# Designing an antibody against a Crp/Fnr family regulator

The target is a Crp/Fnr family transcriptional regulator from Muribaculaceae, possibly a single domain of it.

Target sequence: MPHPIDILRKLHNFPDEIIERVQELMVDEHVRKGYCIESLRPTPGGTAFYIKKGAARTFYIDKGREYTLSFAFDDDFIITNTLTGIGPGVPMNVMFLEDSDIVTFVHSEMHQTIHEGISDVSPLEWTMFLNAILYEYAGYLEERLFNLYNASARERYEWVLRRYPRLGEVATTTQIASFLGITKETLYRIRGGKYSAR

Starting antibody Fv: VH: EVQLVESGGGLVQPGGSLRLSCAASGYTFTYYNLHWVRQAPGKGLEWIGGINPDTGATIFSPKFKGRFTISADTSKNTAYLQMNSLRAEDTAVYYCARLRRYAGNHYWGQGTLVTVSS VL: DIQMTQSPSSLSASVGDRVTITCRASSSDIHVVVHWYQQKPGKAPKLLIYSSSSLESGVPSRFSGSRSGTDFTLTISSLQPEDFATYYCQQGYGLFTFGQGTKVEIK

Backbone model:
């Protein structure tokens, strides 16, 4: 299975010695379908994950309604708004849509506050690691922005199914419509009965 | 190949002091924290503390804070455990170890025996 | 500070038996993980499992680790003669803490 180490080595040219040290920033975990992580760190630290195998979504709740902000499948990163530091008072939730194997990231602030500043990873190495993660996520955001602004509802739907082939198997019509910024009725019309739910 | 070699163990009187050394080789010394762990005869492993050789920052088990100090000399690739006010219960094998919080590739020396006896 | 409660303190088993050793952590934080060590008399500890479930290079696949909430488990699927030893769990969330040890003896 791919791992963030492979991304760092192959796409960001991290030397093997740096790879060895930044493994301290990564914890492999298994989570069950339905596991939900609310933004548990209201301080400046954030929550970030990598999906080795599985599916998740990020969402918030406003006035009793869920708004789906992103989906993530195999080889995708999840970064919550608390990592970016500028969304106070609106908790962002992560929910796993199926049993998933993930990598959680240990924030450098955890090393400062919990580990009393004794860590194998320097501030510079943390910055290199974070830069690589944010670079990958920025590419995803740019792709999403292009497809959501410059595409018809049908084109958005076709794009999301190409990007996430299993989306219809794990996400509800409501969640998909919310992500695409369209109504449930519009999504049903695009699916035309020919695209049965699976 | 990563090697850690402890030295400086021996017999010491109660109330005495002793400095243990841990000579490191086979890796970049400043890249990894080093830890001291002891084991009294017939007892379990007990973590004492650790050091970041690059910054000199240390962390200690509350049990040992104030009695023991840890230092490193990056020019010699060597870490030290300074033990003061030794007691009979400090009799143990003292290990130097390169431990990780999350990753693998942990390394231990073979230990050095400290005996505190009148 | 995270407390680790290791059980049992000792067990007797025969070659071929499945052996299970447990450590319970005082915190359920997802970033609390456990390493497992084997120690034979007169030797330094040897890492078997790191980060709860990852097999260290060169360690036989009969050793495995798992986590359920605050409970961490080391399993030896089919005990071999060289596996009679003392086993320790260890965590490093904040301060480093070892479990008390589990001595595995021949029955």
């Amino acid at each position: 299975m791919p791992h963030p180490i492979d991304i760092l080595r192959k796409l960001h040219n991290f030397p093997d010695e740096i790879i060895e040290r930044v493994q301290e920033l990564m914890v492999d975990e298994h989570v069950r379908k339905g596991y939900c992580i609310e933004s548990l760190r209201p301080t400046p630290g954030g929550t970030a994950f990598y999906i080795k195998k599985g599916a998740a979504r990020t969402f918030y709740i406003d006035k009793g309604r869920e708004y789906t902000l992103s989906f993530a499948f195999d080889d995708d990163f999840i970064i919550t708004n608390t990592l970016t530091g500028i969304g106070p008072g609106v908790p962002m939730n992560v929910m796993f849509l199926e049993d998933s194997d993930i990598v959680t990231f240990v924030h450098s602030e955890m090393h400062q506050t919990i580990h009393e500043g004794i860590s194998d990873v320097s501030p510079l190495e943390w910055t290199m690691f974070l830069n690589a993660i944010l670079y990958e996520y920025a590419g995803y955001l740019e792709e999403r922005l292009f497809n959501l602004y410059n595409a018809s509802a049908r084109e958005r739907y076709e794009w999301v199914l190409r990007r996430y082939p299993r989306l219809g198997e794990v996400a509800t019509t409501t969640q998909i419509a919310s992500f695409l910024g369209i109504t449930k009725e519009t999504l049903y019309r695009i699916r035309g009965g020919k695209y049965s739910a699976r | 190949e990563v090697q850690l070699v402890e030295s400086g163990g021996g017999l010491v009187q109660p109330g005495g002091s002793l400095r243990l050394s841990c000579a490191a080789s086979g890796y970049t010394f400043t890249y990894y924290n080093l830890h001291w762990v002891r084991q009294a005869p017939g007892k379990g492993l007990e973590w004492i503390g650790g050091i970041n050789p690059d910054t000199g920052a240390t962390i200690f088990s509350p049990k040992f804070k104030g009695r023991f100090t840890i230092s490193a000399d990056t020019s010699k690739n060597t870490a030290y455990l300074q033990m003061n006010s030794l007691r009979a219960e400090d009799t143990a094998v003292y290990y130097c170890a390169r431990l990780r919080r999350y990753a693998g590739n942990h390394y231990w020396g073979q230990g050095t025996l400290v005996t505190v006896s009148s | 500070d995270i407390q680790m409660t290791q059980s049992p303190s000792s067990l007797s088993a025969s070659v071929g038996d499945r052996v299970t050793i447990t450590c319970r952590a005082s915190s359920s934080d997802i970033h609390v993980v456990v390493h497992w060590y084997q120690q034979k008399p007169g030797k330094a500890p040897k890492l078997l499992i790191y980060s709860s479930s990852s097999l260290e290079s060169g360690v036989p696949s009969r050793f495995s680790g798992s986590r359920s909430g605050t409970d961490f488990t080391l399993t030896i699927s089919s005990l071999q003669p060289e596996d009679f030893a003392t086993y320790y769990c260890q965590q490093g969330y904040g301060l480093f803490t070892f479990g008390q040890g589990t001595k595995v003896e021949i029955k």

The starting design sits over an acidic helical stretch (Glu17 to Glu24), the strand that follows, residues around Met110, and a loop carrying Ile118 and Asp120. H: and L: mark the antibody's heavy and light chains, and unprefixed residues belong to the target. Numbering is sequential along each chain.

All structures and binding changes here come from a computer model that rates predicted interfaces, and none is measured. Each mutant is compared with the parent, the best design so far. Mutations come in pairs, so their individual effects can only be inferred.

## 1. H:Tyr32 and L:Tyr93

H:Tyr32 rests against Glu20 and Arg21, and L:Tyr93 against Met110 and Ile114. What follows from H:Tyr32 to His with L:Tyr93 to Thr?

Result: The mutant is far inferior by the score and has no reliable pose. Both replacements are smaller, which may remove too much packing surface.

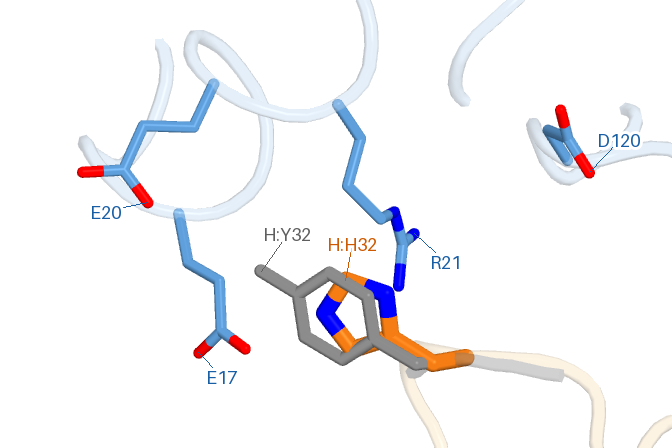
H:Tyr32 to His near Glu20, Arg21 and Asp120, with the old side chain gray, the new one orange and target residues blue. Here and below, any dashes link polar atoms that lie close in one sampled model; only those that persist from model to model count as bonds in the text.

## 2. H:Asn33 and L:Glu56

H:Asn33 lies against Ile118 and hydrogen-bonds to Asp120 through both backbone and side chain. L:Glu56 has no lasting contact. How does H:Asn33 to Val fare with L:Glu56 to Gln?

Result: The pair is predicted to be beneficial and becomes the parent. H:Val33 keeps the backbone bond and contacts Ile118 and Ser119, while H:Asn52 gains a bond to the Gly117 backbone. A nonpolar side chain probably suits the spot beside Ile118. L:Gln56 makes no steady contact, though removing a negative charge could help against an acidic site.

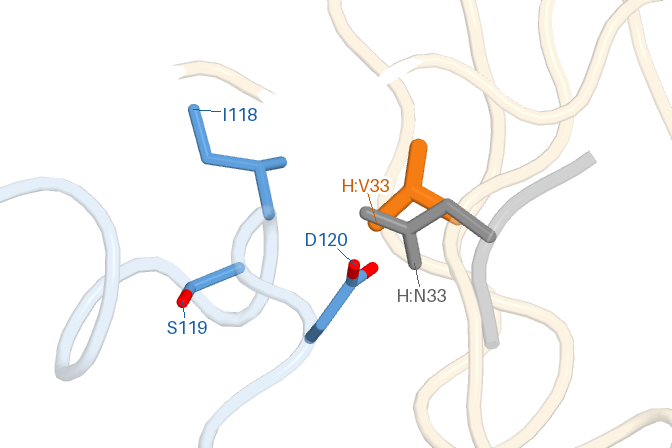
H:Asn33 to Val beside Ile118, Ser119 and Asp120.

## 3. H:Tyr31 and H:Tyr102

H:Tyr31 leans on Arg21. H:Tyr102 contacts Val27, His107 and Met110, and hydrogen-bonds to His107 and, through its backbone, Glu24. What do H:Tyr31 to Ile and H:Tyr102 to Trp do?

Result: The prediction is strongly deleterious. H:Ile31 touches Glu17 and Arg21. H:Trp102 keeps the packing and reaches Glu109 but loses the hydrogen bonds, suggesting that the larger ring displaces the loop.

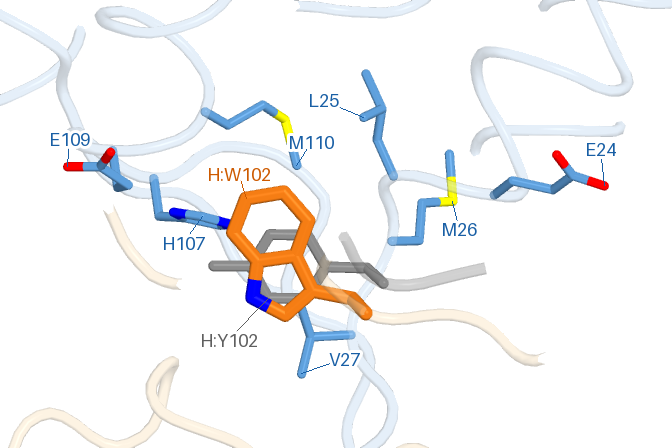
H:Tyr102 to Trp among Glu24, Val27, His107 and Met110.

## 4. H:Arg98 and L:Ser51

H:Arg98 forms a salt bridge with Glu20, and L:Ser51 grazes Val27 and Asp28. What is the effect of H:Arg98 to Pro and L:Ser51 to Tyr?

Result: By the score this mutant is much inferior, and the model cannot place it with confidence. Proline removes the charge and may distort the base of CDR-H3, while tyrosine may crowd the target's strand.

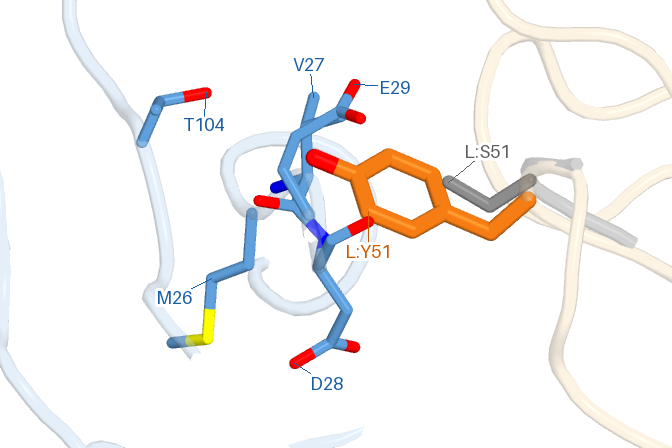
L:Ser51 to Tyr near Val27 and Asp28, overlaid on the parent's pose.

## 5. H:Ala103 and L:Tyr93

H:Ala103 touches Gln23 and bonds to Glu24 through its backbone. L:Tyr93 now hydrogen-bonds to Arg41 and lies against His107 and Glu109. How do H:Ala103 to Pro and L:Tyr93 to Leu compare?

Result: They are predicted to be highly deleterious. H:Pro103 touches Met26, and L:Leu93 retains only Glu109. The backbone bonds from H:Arg101, H:Tyr102 and position H:103 to Glu24 all vanish. Proline has no amide hydrogen and probably disrupts this arrangement.

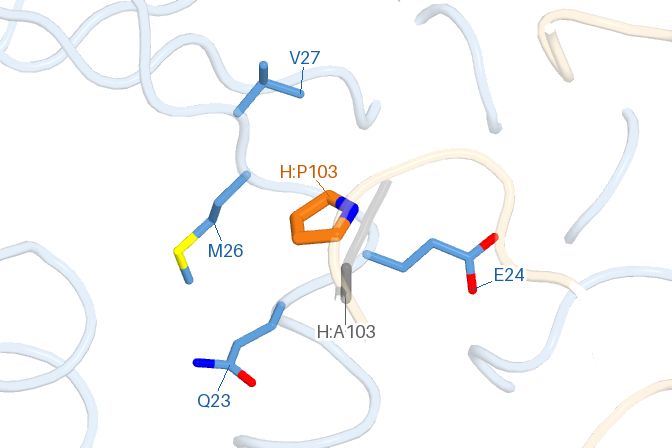
H:Ala103 to Pro near Gln23, Glu24 and Met26.

## 6. H:Val33 and L:Ser51

H:Val33 sits against Ile118 and Ser119, its backbone bonded to Asp120. L:Ser51 brushes Val27 and Asp28. What happens with H:Val33 to Leu and L:Ser51 to Thr?

Result: The pair is far inferior by the score, with no dependable pose. The contacts do not explain so large an effect from conservative mutations, though either new branch could fit poorly.

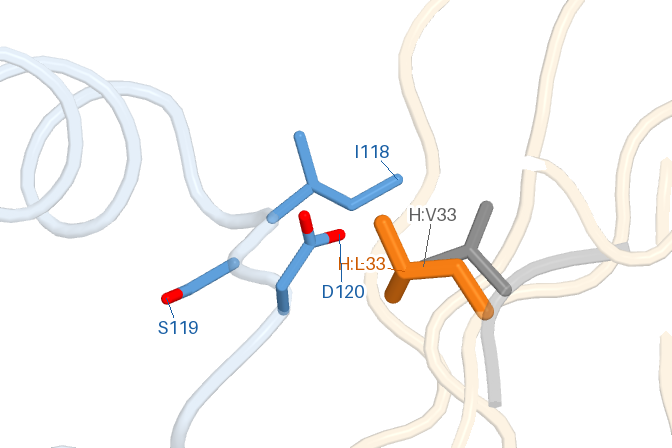
H:Val33 to Leu beside Ile118, Ser119 and Asp120.

## 7. H:Thr28 and H:Ala57

H:Thr28 has no persistent contact in this parent, while H:Ala57 rests on Gly117. What comes of H:Thr28 to Asn and H:Ala57 to His?

Result: A strongly deleterious effect is predicted, and the pose becomes uncertain. Glycine allows a close approach, so histidine may be too large where alanine fits.

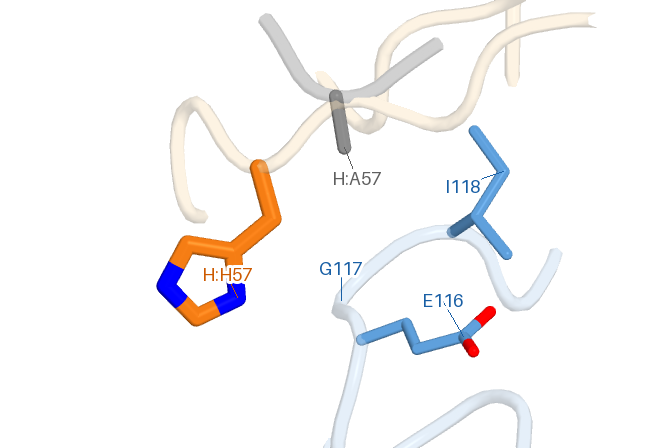
H:Ala57 to His near Glu116, Gly117 and Ile118.

## 8. L:Ile30 and L:Ser53

L:Ile30 lies against Tyr35, and L:Ser53 makes no steady contact. How does the design respond to L:Ile30 to Arg and L:Ser53 to Thr?

Result: This mutant is superior by the score and is carried forward. L:Arg30 forms a salt bridge with Glu29, while L:Thr53 has no regular partner. Positive charge plausibly suits this acidic edge, but L:Arg67 loses its own bridge to Glu29, so the contacts explain the gain only partly.

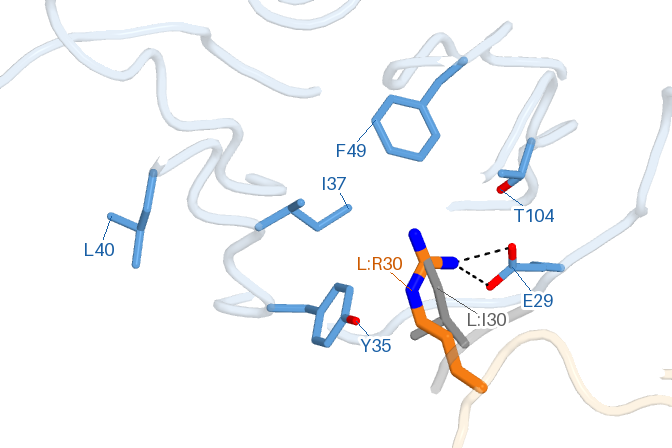
L:Ile30 to Arg near Glu29, Tyr35 and Ile37.

## 9. H:Arg101 and L:His31

H:Arg101 contacts Thr113 and bonds to Glu24 through its backbone. L:His31 just reaches Glu29 and Thr104. What do H:Arg101 to Tyr and L:His31 to Tyr bring?

Result: The pair is predicted to be deleterious. H:Tyr101 keeps the backbone bond but lies against Glu24 instead of Thr113, and L:Tyr31 meets Thr104 and His107. H:Ala57 leaves Gly117 and H:Ala103 leaves Gln23. The rings may shift the antibody, and losing a positive charge could also matter.

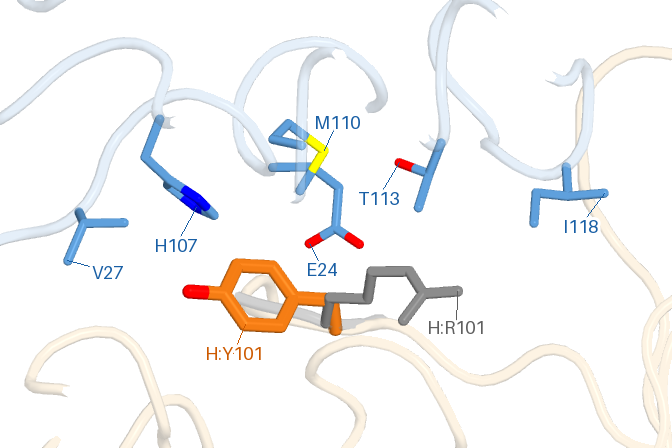
H:Arg101 to Tyr near Glu24, Met110 and Thr113.

## 10. L:Arg30 and L:Gly94

L:Arg30 pairs with Glu29, and the L:Gly94 backbone bonds to Glu109. Where do L:Arg30 to Tyr and L:Gly94 to Ser lead?

Result: The mutant is inferior by the score. L:Tyr30 touches Glu29 without a salt bridge, and L:Ser94 only skims Glu109. H:Val33 also loses Ile118 and H:Ala57 loses Gly117, so a looser hold on the target's loop may contribute.

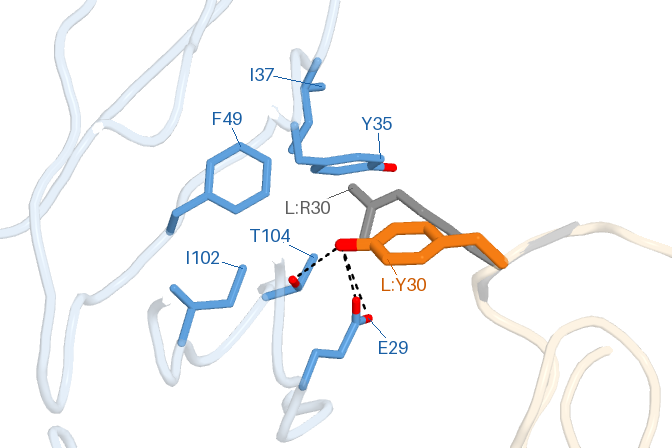
L:Arg30 to Tyr near Glu29, Tyr35 and Ile37.

## 11. H:Tyr31 and H:Tyr102

H:Tyr31 now covers Glu17 and Arg21. H:Tyr102 lies on Val27 and Met110, with its backbone bonded to Glu24. What about H:Tyr31 to Trp and H:Tyr102 to Glu?

Result: These mutations are predicted to be severely deleterious, and no convincing pose emerges. Glutamate likely suits neither the nonpolar patch nor the nearby Glu24. Tryptophan's share is unknown.

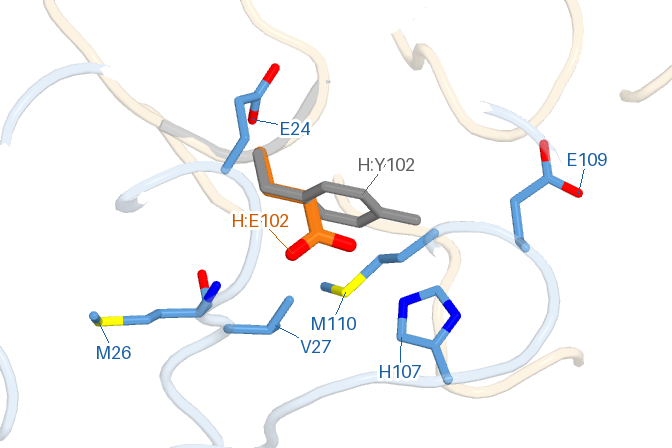
H:Tyr102 to Glu near Glu24, Val27 and Met110, overlaid on the parent's pose.

## 12. L:His31 and L:Ser54

L:His31 lightly touches Glu29 and Thr104, as L:Ser54 does Asp28. What changes with L:His31 to Asn and L:Ser54 to Gly?

Result: By the score, the mutant is greatly inferior. L:Asn31 meets Val106, L:Gly54 has no stable contact, and L:Arg30 gains a bond to Thr104. Farther off, H:Tyr32 loses Asp120. These modest shifts do not account for the size of the drop.

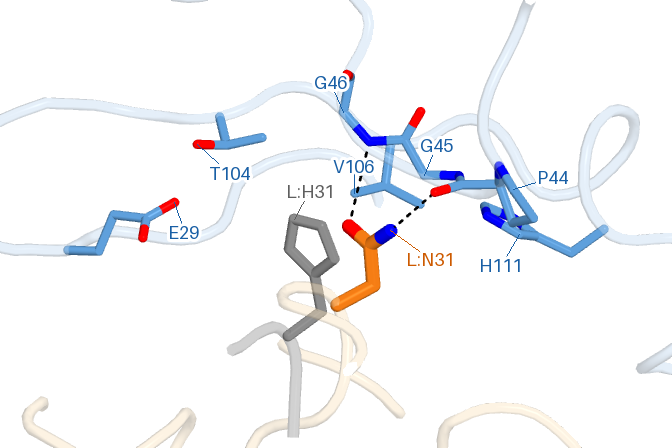
L:His31 to Asn near Glu29, Thr104 and Val106.

## 13. H:Thr55 and L:Ser51

H:Thr55 hydrogen-bonds to the Gly117 backbone, and L:Ser51 grazes Val27. How do H:Thr55 to Ala and L:Ser51 to Phe perform?

Result: The prediction is strongly deleterious, without a trustworthy pose. Alanine lacks the bonding hydroxyl. Tyrosine, threonine and phenylalanine at L:51 have each accompanied a lost pose, hinting that little room exists there.

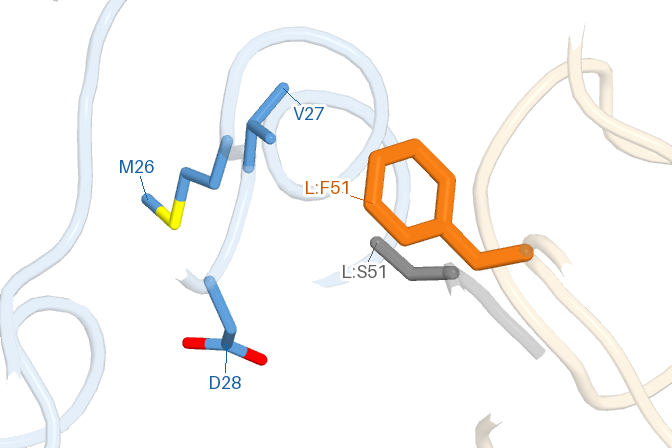
L:Ser51 to Phe beside Met26, Val27 and Asp28.

## 14. H:Asn52 and L:Arg30

H:Asn52 bonds to the backbones of Gly117 and Ser119, and L:Arg30 bridges to Glu29. What results from H:Asn52 to Phe and L:Arg30 to Ile?

Result: The pair is far inferior by the score and cannot be placed reliably. Earlier parents hold a pose with L:Ile30, so suspicion falls on H:Phe52, whose bulky ring cannot replace asparagine's hydrogen bonds.

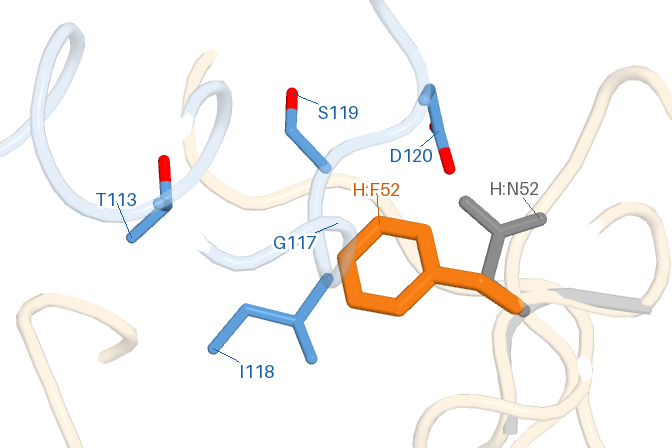
H:Asn52 to Phe near Gly117, Ile118 and Ser119, overlaid on the parent's pose.

## 15. H:Val33 and L:Gly94

H:Val33 contacts Ile118 and Ser119 and has a backbone bond to Asp120. The L:Gly94 backbone bonds to Glu109. What do H:Val33 to Met and L:Gly94 to Lys yield?

Result: The mutations are predicted to be beneficial, giving a new parent. H:Met33 keeps valine's contacts, L:Lys94 has no steady partner, and L:Arg30 loses its salt bridge. The contacts therefore do not explain the gain. Flexible, unbranched methionine may fit the loop better than valine or leucine, and lysine's charge may complement the acidic surface.

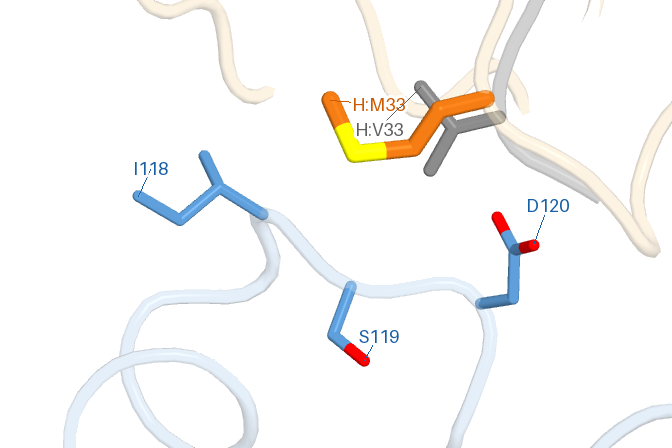
H:Val33 to Met beside Ile118, Ser119 and Asp120.

## 16. H:Leu99 and H:Arg100

H:Leu99 brushes Asp120. H:Arg100 forms salt bridges with Glu24 and Asp120 and bonds to the backbones of Glu20 and Arg21. What is the effect of H:Leu99 to Asn and H:Arg100 to Asn?

Result: The mutant is much inferior by the score, and its pose is unresolved. Short, neutral asparagine probably cannot link the helix and loop as arginine does.

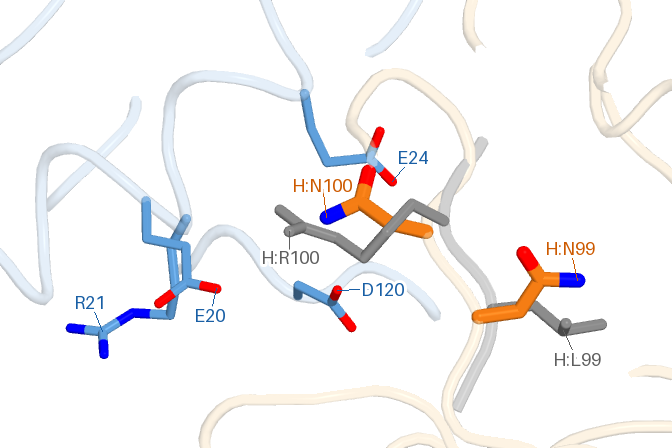
H:Leu99 to Asn and H:Arg100 to Asn near Glu20, Arg21, Glu24 and Asp120, overlaid on the parent's pose.

## The final design

Mutant 15 is the best overall, far superior to the start by the score, with a confidently predicted interface. It carries H:Asn33 to Met, L:Ile30 to Arg, L:Ser53 to Thr, L:Glu56 to Gln and L:Gly94 to Lys. In its model, L:Arg30 rests on Ile37 and L:Thr53 bonds to the Asp28 backbone.

Final sequence: VH: EVQLVESGGGLVQPGGSLRLSCAASGYTFTYYMLHWVRQAPGKGLEWIGGINPDTGATIFSPKFKGRFTISADTSKNTAYLQMNSLRAEDTAVYYCARLRRYAGNHYWGQGTLVTVSS VL: DIQMTQSPSSLSASVGDRVTITCRASSSDRHVVVHWYQQKPGKAPKLLIYSSTSLQSGVPSRFSGSRSGTDFTLTISSLQPEDFATYYCQQGYKLFTFGQGTKVEIK

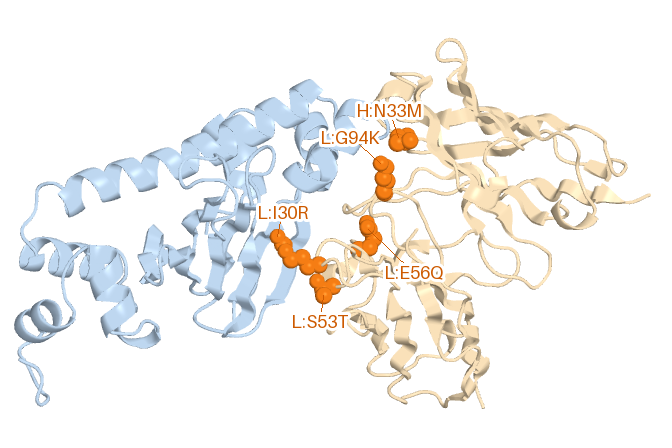
The final complex, with the target pale blue, the antibody pale orange and side chains that differ from the start as orange spheres.

## What this target wants

The predictions favor a positively charged CDR-H3, with H:Arg98 at Glu20 and H:Arg100 between Glu24 and Asp120. The backbone from H:Arg101 to H:Ala103 should stay free to bond to Glu24. Tyrosines at H:31 and H:32 cover the helix, H:Tyr102 covers Val27 and Met110, and L:Tyr93 meets Glu109.

At the Gly117 to Asp120 loop, the model favors nonpolar methionine or valine at H:33, small hydrogen-bonding side chains at H:52 and H:55, and alanine at H:57. Every improvement also makes the light chain more positive, although no mutant isolates that effect.

The predictions argue against proline in CDR-H3, an acid at H:102, rings at H:52 or H:57, and anything larger than serine at L:51.